# Side-chain swaps in a minibinder against RsfS

The target was the ribosomal silencing factor RsfS from Actinomycetota.

Target sequence: MTATESSLSLVRAAAKAASEKLAEDIVALDVSDQLAITDIFLIASASSERQVNAIVDGIEEELLQRDLRPVRREGRSEGRWVLLDYVEVVVHVQHEEDRVFYALDRLWKDCPVVDLQLDS

Starting minibinder sequence: NPYEELEKETDEDIQKKVNLQIEIVKEAKEDVEEAKAEGDELLLAALYGNLEIIRRNLNAMLKRATDKKLKKEIRELIKAVEEVMELIQQ

Computed backbone of the complex, before any changes:
């Protein structure tokens, strides 16, 4: 089973916004073989708390232009980790020094990587 | 036609997902226990958020499943997820 075209379009828009905010790493995992209504996890990291918040703001602004708001927003006000839940796509933005990055990556490590089509 | 039924998962598809989620929930429980022992509150918050996503997806599987034994297994896994979430809040 593979992620839908809607999920791919959404995650690519979010990834582009994260890239424009200079995210350190951007990876998307296709979890549609494991989950029923969630297709993709997007994981982005940054080297500072301010940059984490800038990436989150950029993603929310981009998706709002598509009339999309997260159904749930979780995270720490100091910008160490933020979750944006768009149902079919779940976004994690985190500080690169925290163990959160490695724990999430380990849990989902066997999922296929999504081609985000970011310019090189 | 048929487009609506092509998007609906079979019980066999759901069973495969449930089997994978059993292993993920087991690993998440171990991560929660370790994070609690170390006092890693940020990791606990992230694991809690991930467990909420898993629980919502299991509830969707439960609504789609038709076999009674499969439904019972999904309910038991949801309970296991909720127990791990409660460990985070202790």
């Amino acid at each position: 089973m593979t992620a839908t075209e809607s999920s791919l379009s959404l995650v690519r828009a979010a990834a582009k916004a994260a890239s424009e905010k200079l995210a350190e790493d951007i990876v998307a995992l296709d979890v549609s073989d494991q989950l029923a209504i969630t297709d993709i996890f997007l994981i982005a990291s940054a080297s500072s708390e301010r940059q984490v918040n800038a990436i989150v703001d950029g993603i929310e602004e981009e998706l709002l232009q598509r009339d999309l708001r997260p159904v749930r927003r979780e995270g720490r006000s100091e910008g160490r980790w933020v979750l944006l839940d768009y149902v079919e796509v779940v976004v994690h933005v985190q500080h690169e020094e925290d163990r959160v990055f490695y724990a999430l990556d380990r849990l989902w490590k066997d999922c296929p990587v999504v081609d985000l089509q970011l310019d090189s | 036609n048929p487009y609506e039924e092509l998007e609906k998962e079979t019980d066999e598809d759901i069973q495969k997902k449930v089997n994978l989620q059993i292993e993920i929930v087991k690993e998440a429980k171990e991560d929660v226990e370790e994070a609690k022992a170390e006092g890693d509150e940020l990791l606990l918050a992230a694991l809690y958020g991930n467990l909420e996503i898993i629980r919502r997806n299991l509830n969707a599987m439960l609504k789609r499943a038709t076999d009674k034994k499969l439904k019972k297994e999904i309910r038991e896994l949801i309970k296991a997820v909720e127990e791990v979430m409660e460990l985070i809040q202790q």

Nothing was measured at the bench: all structures and effects on binding were a model's predictions.

## 1. K17E

For K17E, the computed result was far weaker binding than that of the starting design, which was the first template (the best design so far). In helix 2 of the binder, Lys17 had hydrogen-bonded to the backbone of target Ser32 and Leu35 and lain along Asp33, Gln34 and Leu35. Glutamate kept only the Gln34 contact. A carboxylate cannot donate hydrogen bonds to backbone carbonyls, and its charge may also have been unwelcome near target Asp33. The swap was dropped.

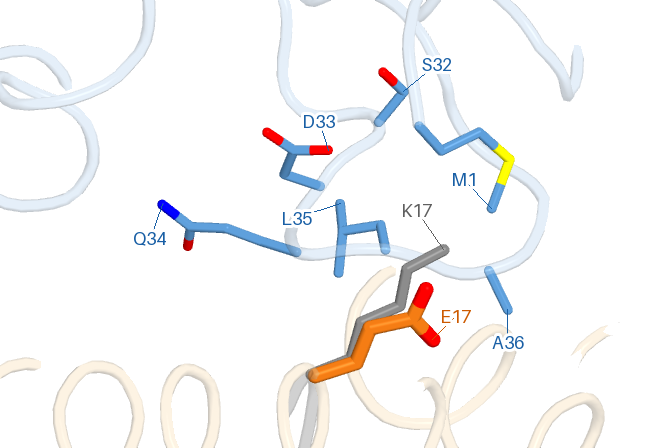
K17E beside target Ser32 to Ala36, with the old side chain in gray, the new one in orange and target residues in blue. Only one of the repeated predictions is pictured each time, with dashes for its possible hydrogen bonds; the discussion ignores those that don't recur across predictions.

## 2. Q21H

Against the target, the Q21H mutant was predicted to perform far worse than the template. Binder Gln21, a turn further along helix 2, had hydrogen-bonded to both backbone and side chain of target Gln34 and rested against Leu35. Histidine merely touched Gln34, and binder Asn50 and Arg56 lost their packing with target Trp108 and Val87, respectively. The rigid, polar ring probably fitted this space poorly, giving up glutamine's interactions with nothing in exchange. The template stayed as it was.

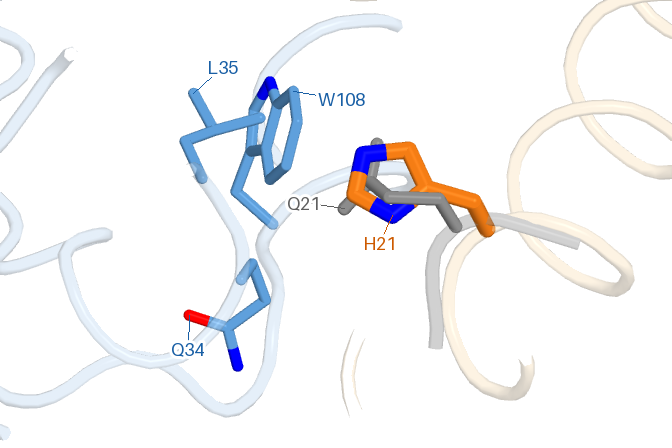
Q21H with target Gln34, Leu35 and Trp108.

## 3. A60M

In the model, A60M made the binder neither tighter nor looser than the template. Ala60, in binder helix 3, had touched target Ile37, and methionine reached Ala36 as well. There was room for a longer side chain, but the added contact may have been too small to repay the ordering of a flexible methionine. Alanine was retained.

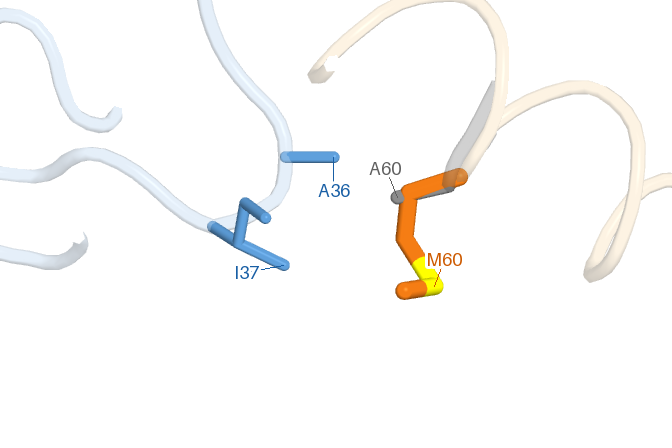
A60M with target Ala36 and Ile37.

## 4. K17S

Following K17S, the target was predicted to be bound far worse than by the template. Serine hydrogen-bonded to the backbone of target Asp33 and still met Gln34, but lysine's bonds to Ser32 and Leu35 were gone, as was a distant salt bridge between binder Asp40 and target Arg99. Because serine is neutral, repulsion alone could not account for the losses at this position; lysine's reach and positive tip seemed to matter. The swap was discarded.

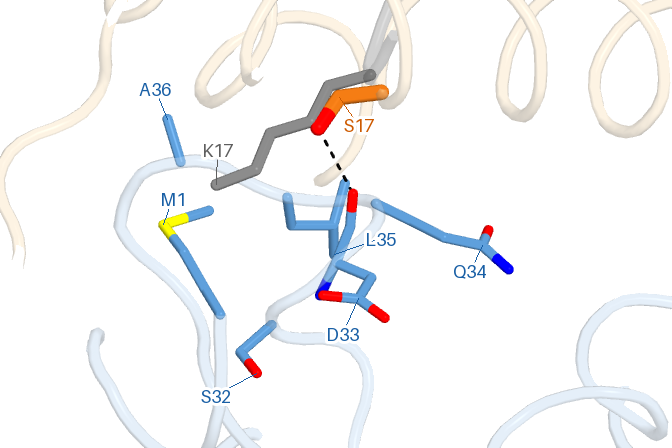
K17S next to the target stretch from Ser32 to Ala36.

## 5. A28L

The A28L mutant was expected to bind the target about as tightly as the template did. Ala28 in binder helix 2 had only grazed target Leu107, whereas leucine settled against it. Binder Glu27 gained a salt bridge to target Arg106, while binder Asn50 lost its packing against target Trp108. These changes may have cancelled out, and the swap was not carried forward.

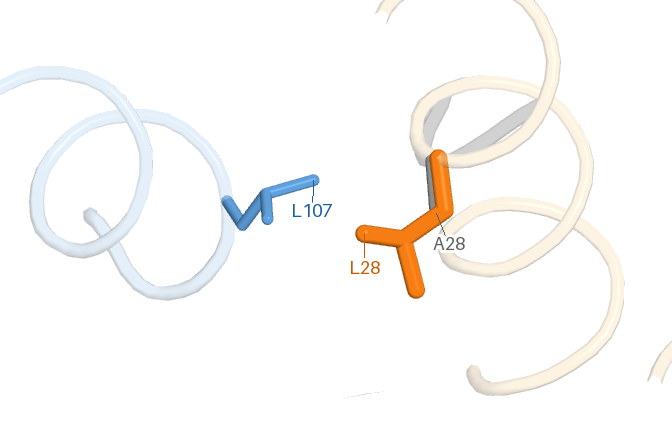
A28L with target Leu107.

## 6. K17N

Far weaker binding than the template's was computed for K17N. Asparagine touched only target Gln34 and made none of lysine's backbone hydrogen bonds. No contacts changed elsewhere, which pointed to a local cause. An amide can donate hydrogen bonds, but this one was presumably too short, and lacked the charge, to engage the target loop as lysine had. The binder kept Lys17.

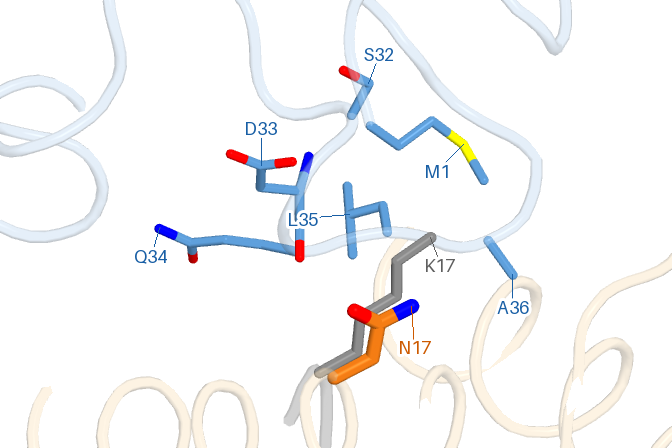
K17N alongside target Ser32, Asp33, Gln34, Leu35 and Ala36.

## 7. Q21L

By prediction, Q21L made the design a tighter binder than the template. Leucine gave up glutamine's hydrogen bonds to target Gln34, yet stayed against Gln34 and Leu35 and also reached Trp108. Nearby, binder Ala28 met target Leu107 and binder Glu27 paired with target Lys109, although binder Arg64 lost its hydrogen bond to the target Ala36 backbone.

Histidine and leucine had both forfeited the bonds to Gln34, with opposite outcomes. The likely difference was that leucine filled the nonpolar space between target Leu35 and Trp108, while histidine engaged neither. This mutant became the template.

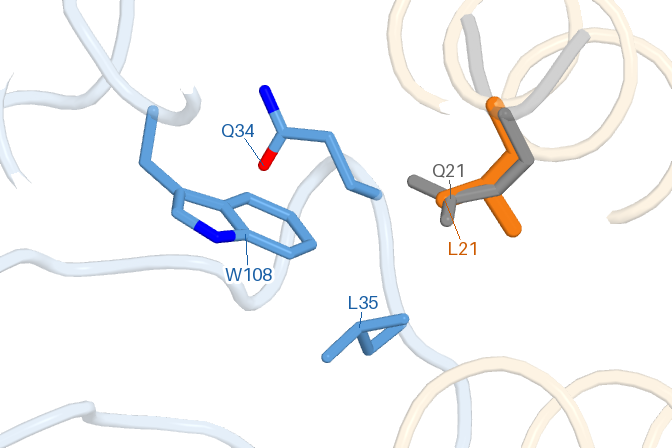
Q21L among target Gln34, Leu35 and Trp108.

## 8. N50D

The N50D mutant performed on par with the new template in the predictions. Asn50, in binder helix 3, had lain against target Leu104 and Trp108 and hydrogen-bonded to the latter. Aspartate kept that bond, added one to target His92 and shifted its packing to Phe41. The cost of stripping water from a charged group may have offset the new hydrogen bond. The swap was not adopted.

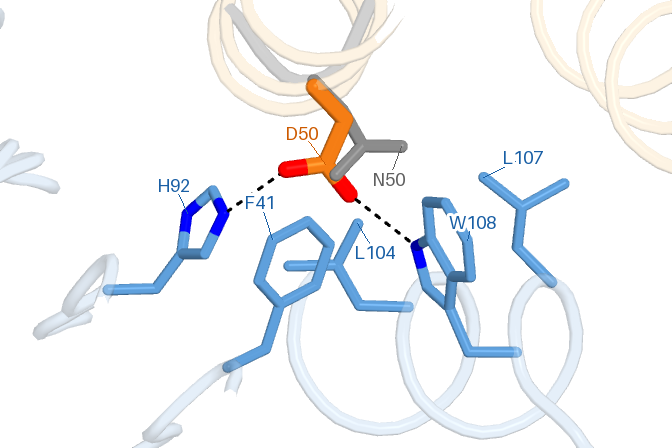
N50D with target Phe41, His92, Leu104 and Trp108.

## 9. R56L

After R56L, the target was modelled as being bound about as well as by the template. Arg56 in binder helix 3 had formed a salt bridge with target Asp85 and leaned on Ile37 and Val87. Leucine lost these and only brushed target Arg72 and Asp85. The contacts did not explain why this cost so little, though salt bridges open to solvent often contribute only modestly. Arginine remained in place.

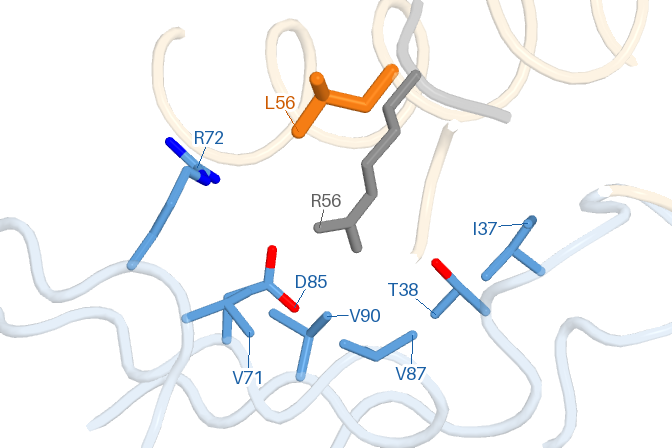
R56L near target Ile37, Arg72, Asp85 and Val87.

## 10. I24P

The I24P mutant was expected to bind the target more weakly than the template did. Binder Ile24 had nestled against target Gln34, Leu107 and Trp108, whereas proline scarcely reached Leu107. Binder Leu21 and Asn50 also lost packing with target Gln34 and Trp108, respectively. Proline lacks a backbone amide hydrogen, so it probably strained helix 2 besides removing hydrophobic surface. New contacts from binder Glu27 and Glu30 to target Arg106 did not compensate, and the swap was rejected.

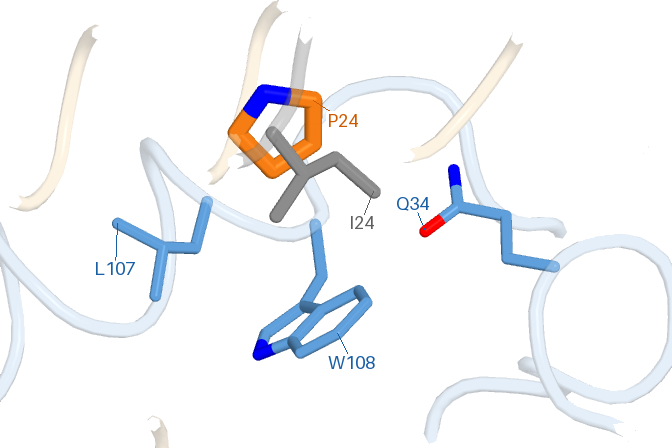
I24P with target Gln34, Leu107 and Trp108.

## 11. N50E

Computed binding for N50E was essentially unaltered from the template. Glutamate kept asparagine's contact with target Leu104 but left Trp108, instead meeting Phe41 and hydrogen-bonding to His92. Together with N50D, this suggested that binder position 50 could trade one polar partner for another at little net gain or cost. The template kept Asn50.

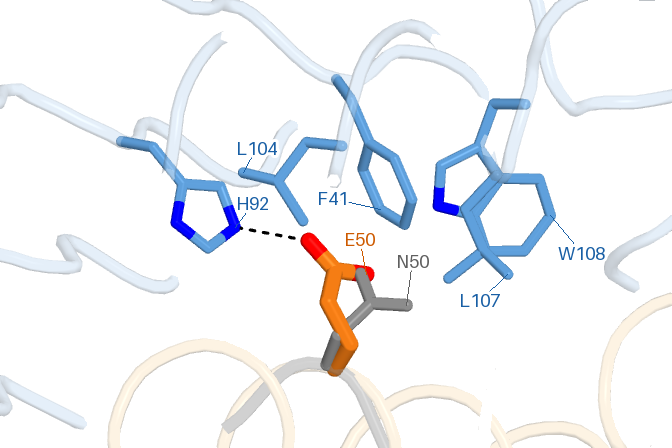
N50E among target Phe41, His92, Leu104 and Trp108.

## 12. A46W

Against the target, the A46W mutant was predicted to perform level with the template. Ala46, in binder helix 3, had sat against target Trp81 and Val100. Tryptophan kept both, extended to Ala103, Leu104 and Leu107, and hydrogen-bonded to His92. Meanwhile binder Asn50 lost its packing with target Leu104 and Trp108, so the large ring may have gained its place at a neighbour's expense. The swap was left out.

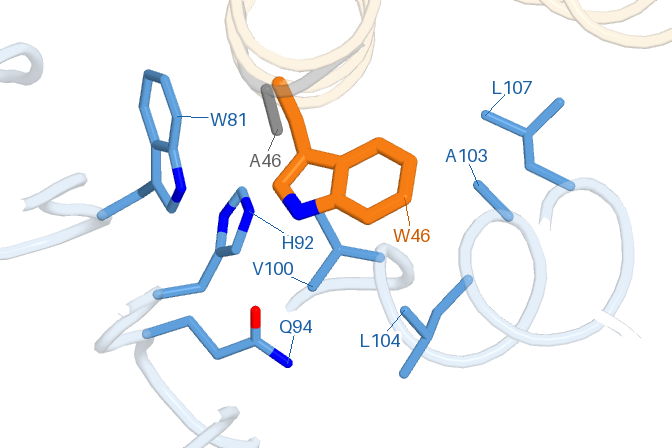
A46W with target Trp81, His92, Val100, Ala103, Leu104 and Leu107.

## 13. N57D

N57D left the binder neither tighter nor looser than the template, according to the model. Asn57 in binder helix 3 had hydrogen-bonded to the backbone of target Ala36, Ile37 and Thr38, and to the Thr38 side chain. Aspartate held on to Ala36 and Ile37, while binder Arg56 picked up a bond to target Thr38. The loop thus stayed engaged, which plausibly explained the tolerance. Asparagine was retained.

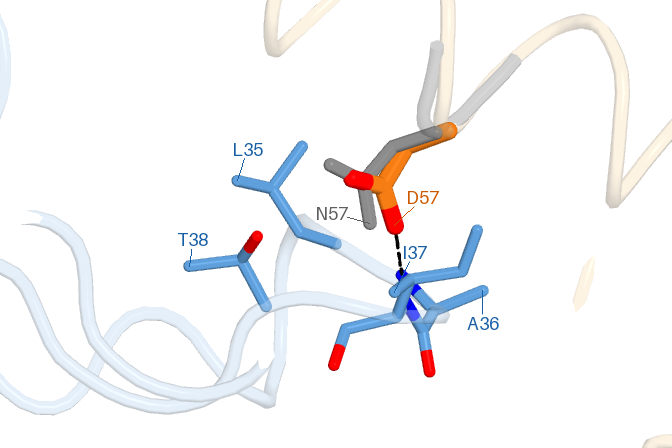
N57D beside target Leu35, Ala36, Ile37 and Thr38.

## 14. E9M

Following E9M, the target was predicted to be bound better than by the template. Glu9, in the loop after binder helix 1, had hardly reached target Ala36. Methionine lay against both Ala36 and the target's Met1. Helix 1 gained contacts too: binder Pro2 and Tyr3 met target Ile37, and Pro2 also met Glu88. Binder Ile24 and Met61 lost touch with target Leu107 and Leu35, respectively.

A nonpolar side chain probably suited this patch better than a carboxylate, and may have helped the binder's N-terminal end settle onto the target. The mutant, now carrying E9M+Q21L, became the template.

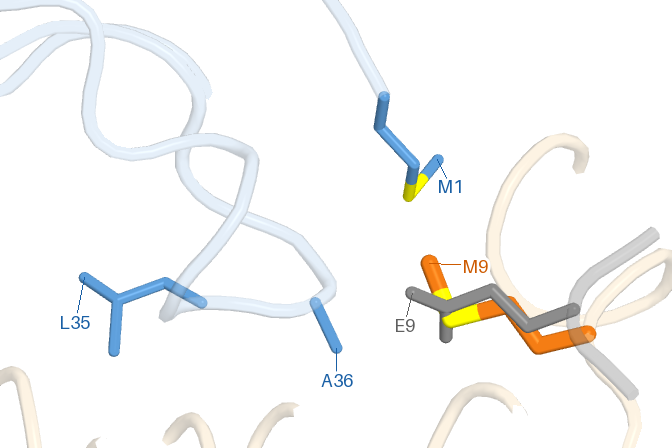
E9M with target Met1, Leu35 and Ala36.

## 15. A46I

The A46I mutant was expected to bind about as tightly as this template. Isoleucine touched the same target residues as alanine, Trp81 and Val100. Binder Ile24 regained target Leu107, but binder Asp40 lost its salt bridge to target Arg99, and binder Leu43 lost contact with target Arg99 and Val100. As with tryptophan, extra bulk here seemed only to redistribute contacts. The swap was not kept.

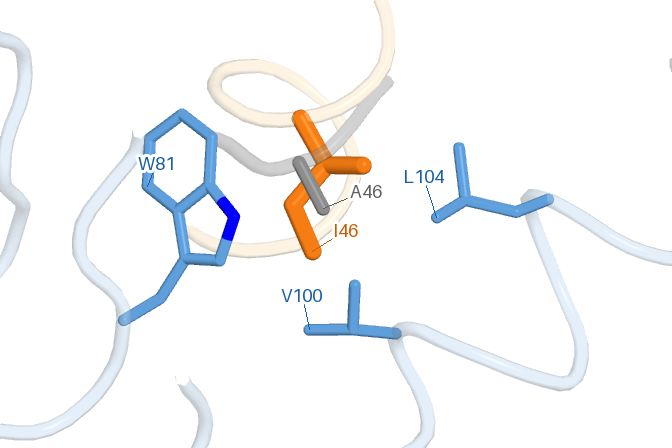
A46I near target Trp81, Val100 and Leu104.

## 16. E52H

For E52H, computed binding was much the same as the template's. Glu52 in binder helix 3 had formed a salt bridge with target Arg72 while sitting close to the like charge of target Glu74. Histidine lay against Arg72 and hydrogen-bonded to it. Removing an attraction and a repulsion together probably amounted to an even trade, and the template stood.

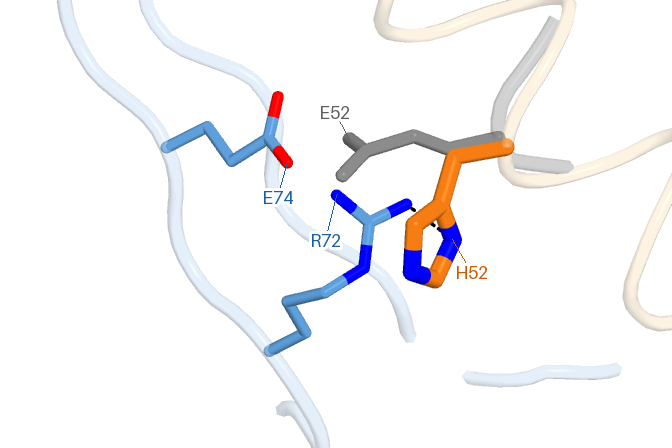
E52H with target Arg72 and Glu74.

## The best design and what RsfS wanted from a binder

The top-ranked design was E9M+Q21L, predicted to bind far better than the starting design.

Final sequence: NPYEELEKMTDEDIQKKVNLLIEIVKEAKEDVEEAKAEGDELLLAALYGNLEIIRRNLNAMLKRATDKKLKKEIRELIKAVEEVMELIQQ

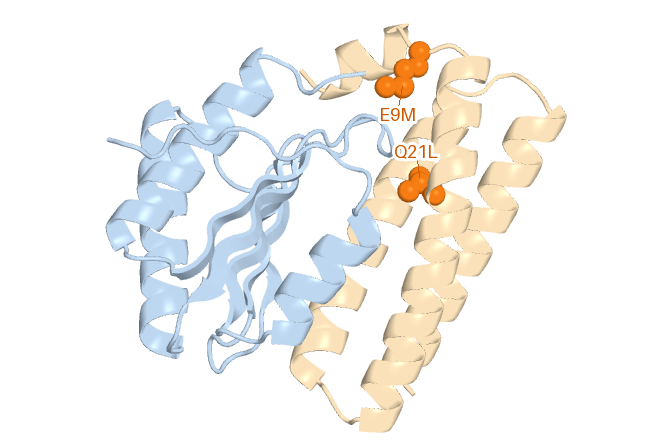
The whole final complex, with the target in pale blue, the binder in pale orange and the side chains changed by E9M+Q21L as orange spheres.

The predictions favored a firm hold on the target loop from Ser32 to Thr38. At binder position 17 they called for lysine, a long, positively charged donor to the loop's backbone. Binder Asn57 hydrogen-bonded further along that loop, and aspartate served about equally there.

They also favored nonpolar side chains at particular binder sites: leucine at 21, spanning target Leu35 and Trp108; isoleucine at 24, against target Gln34 and Trp108; and methionine at 9, beside target Met1 and Ala36. Binder positions 28, 46, 50, 52, 56 and 60 tolerated the swaps tried, but neither added bulk nor altered charge there improved predicted binding.

The choices to avoid, on these predictions, were an acidic or short side chain at binder position 17, histidine at 21, and proline within the helix at 24.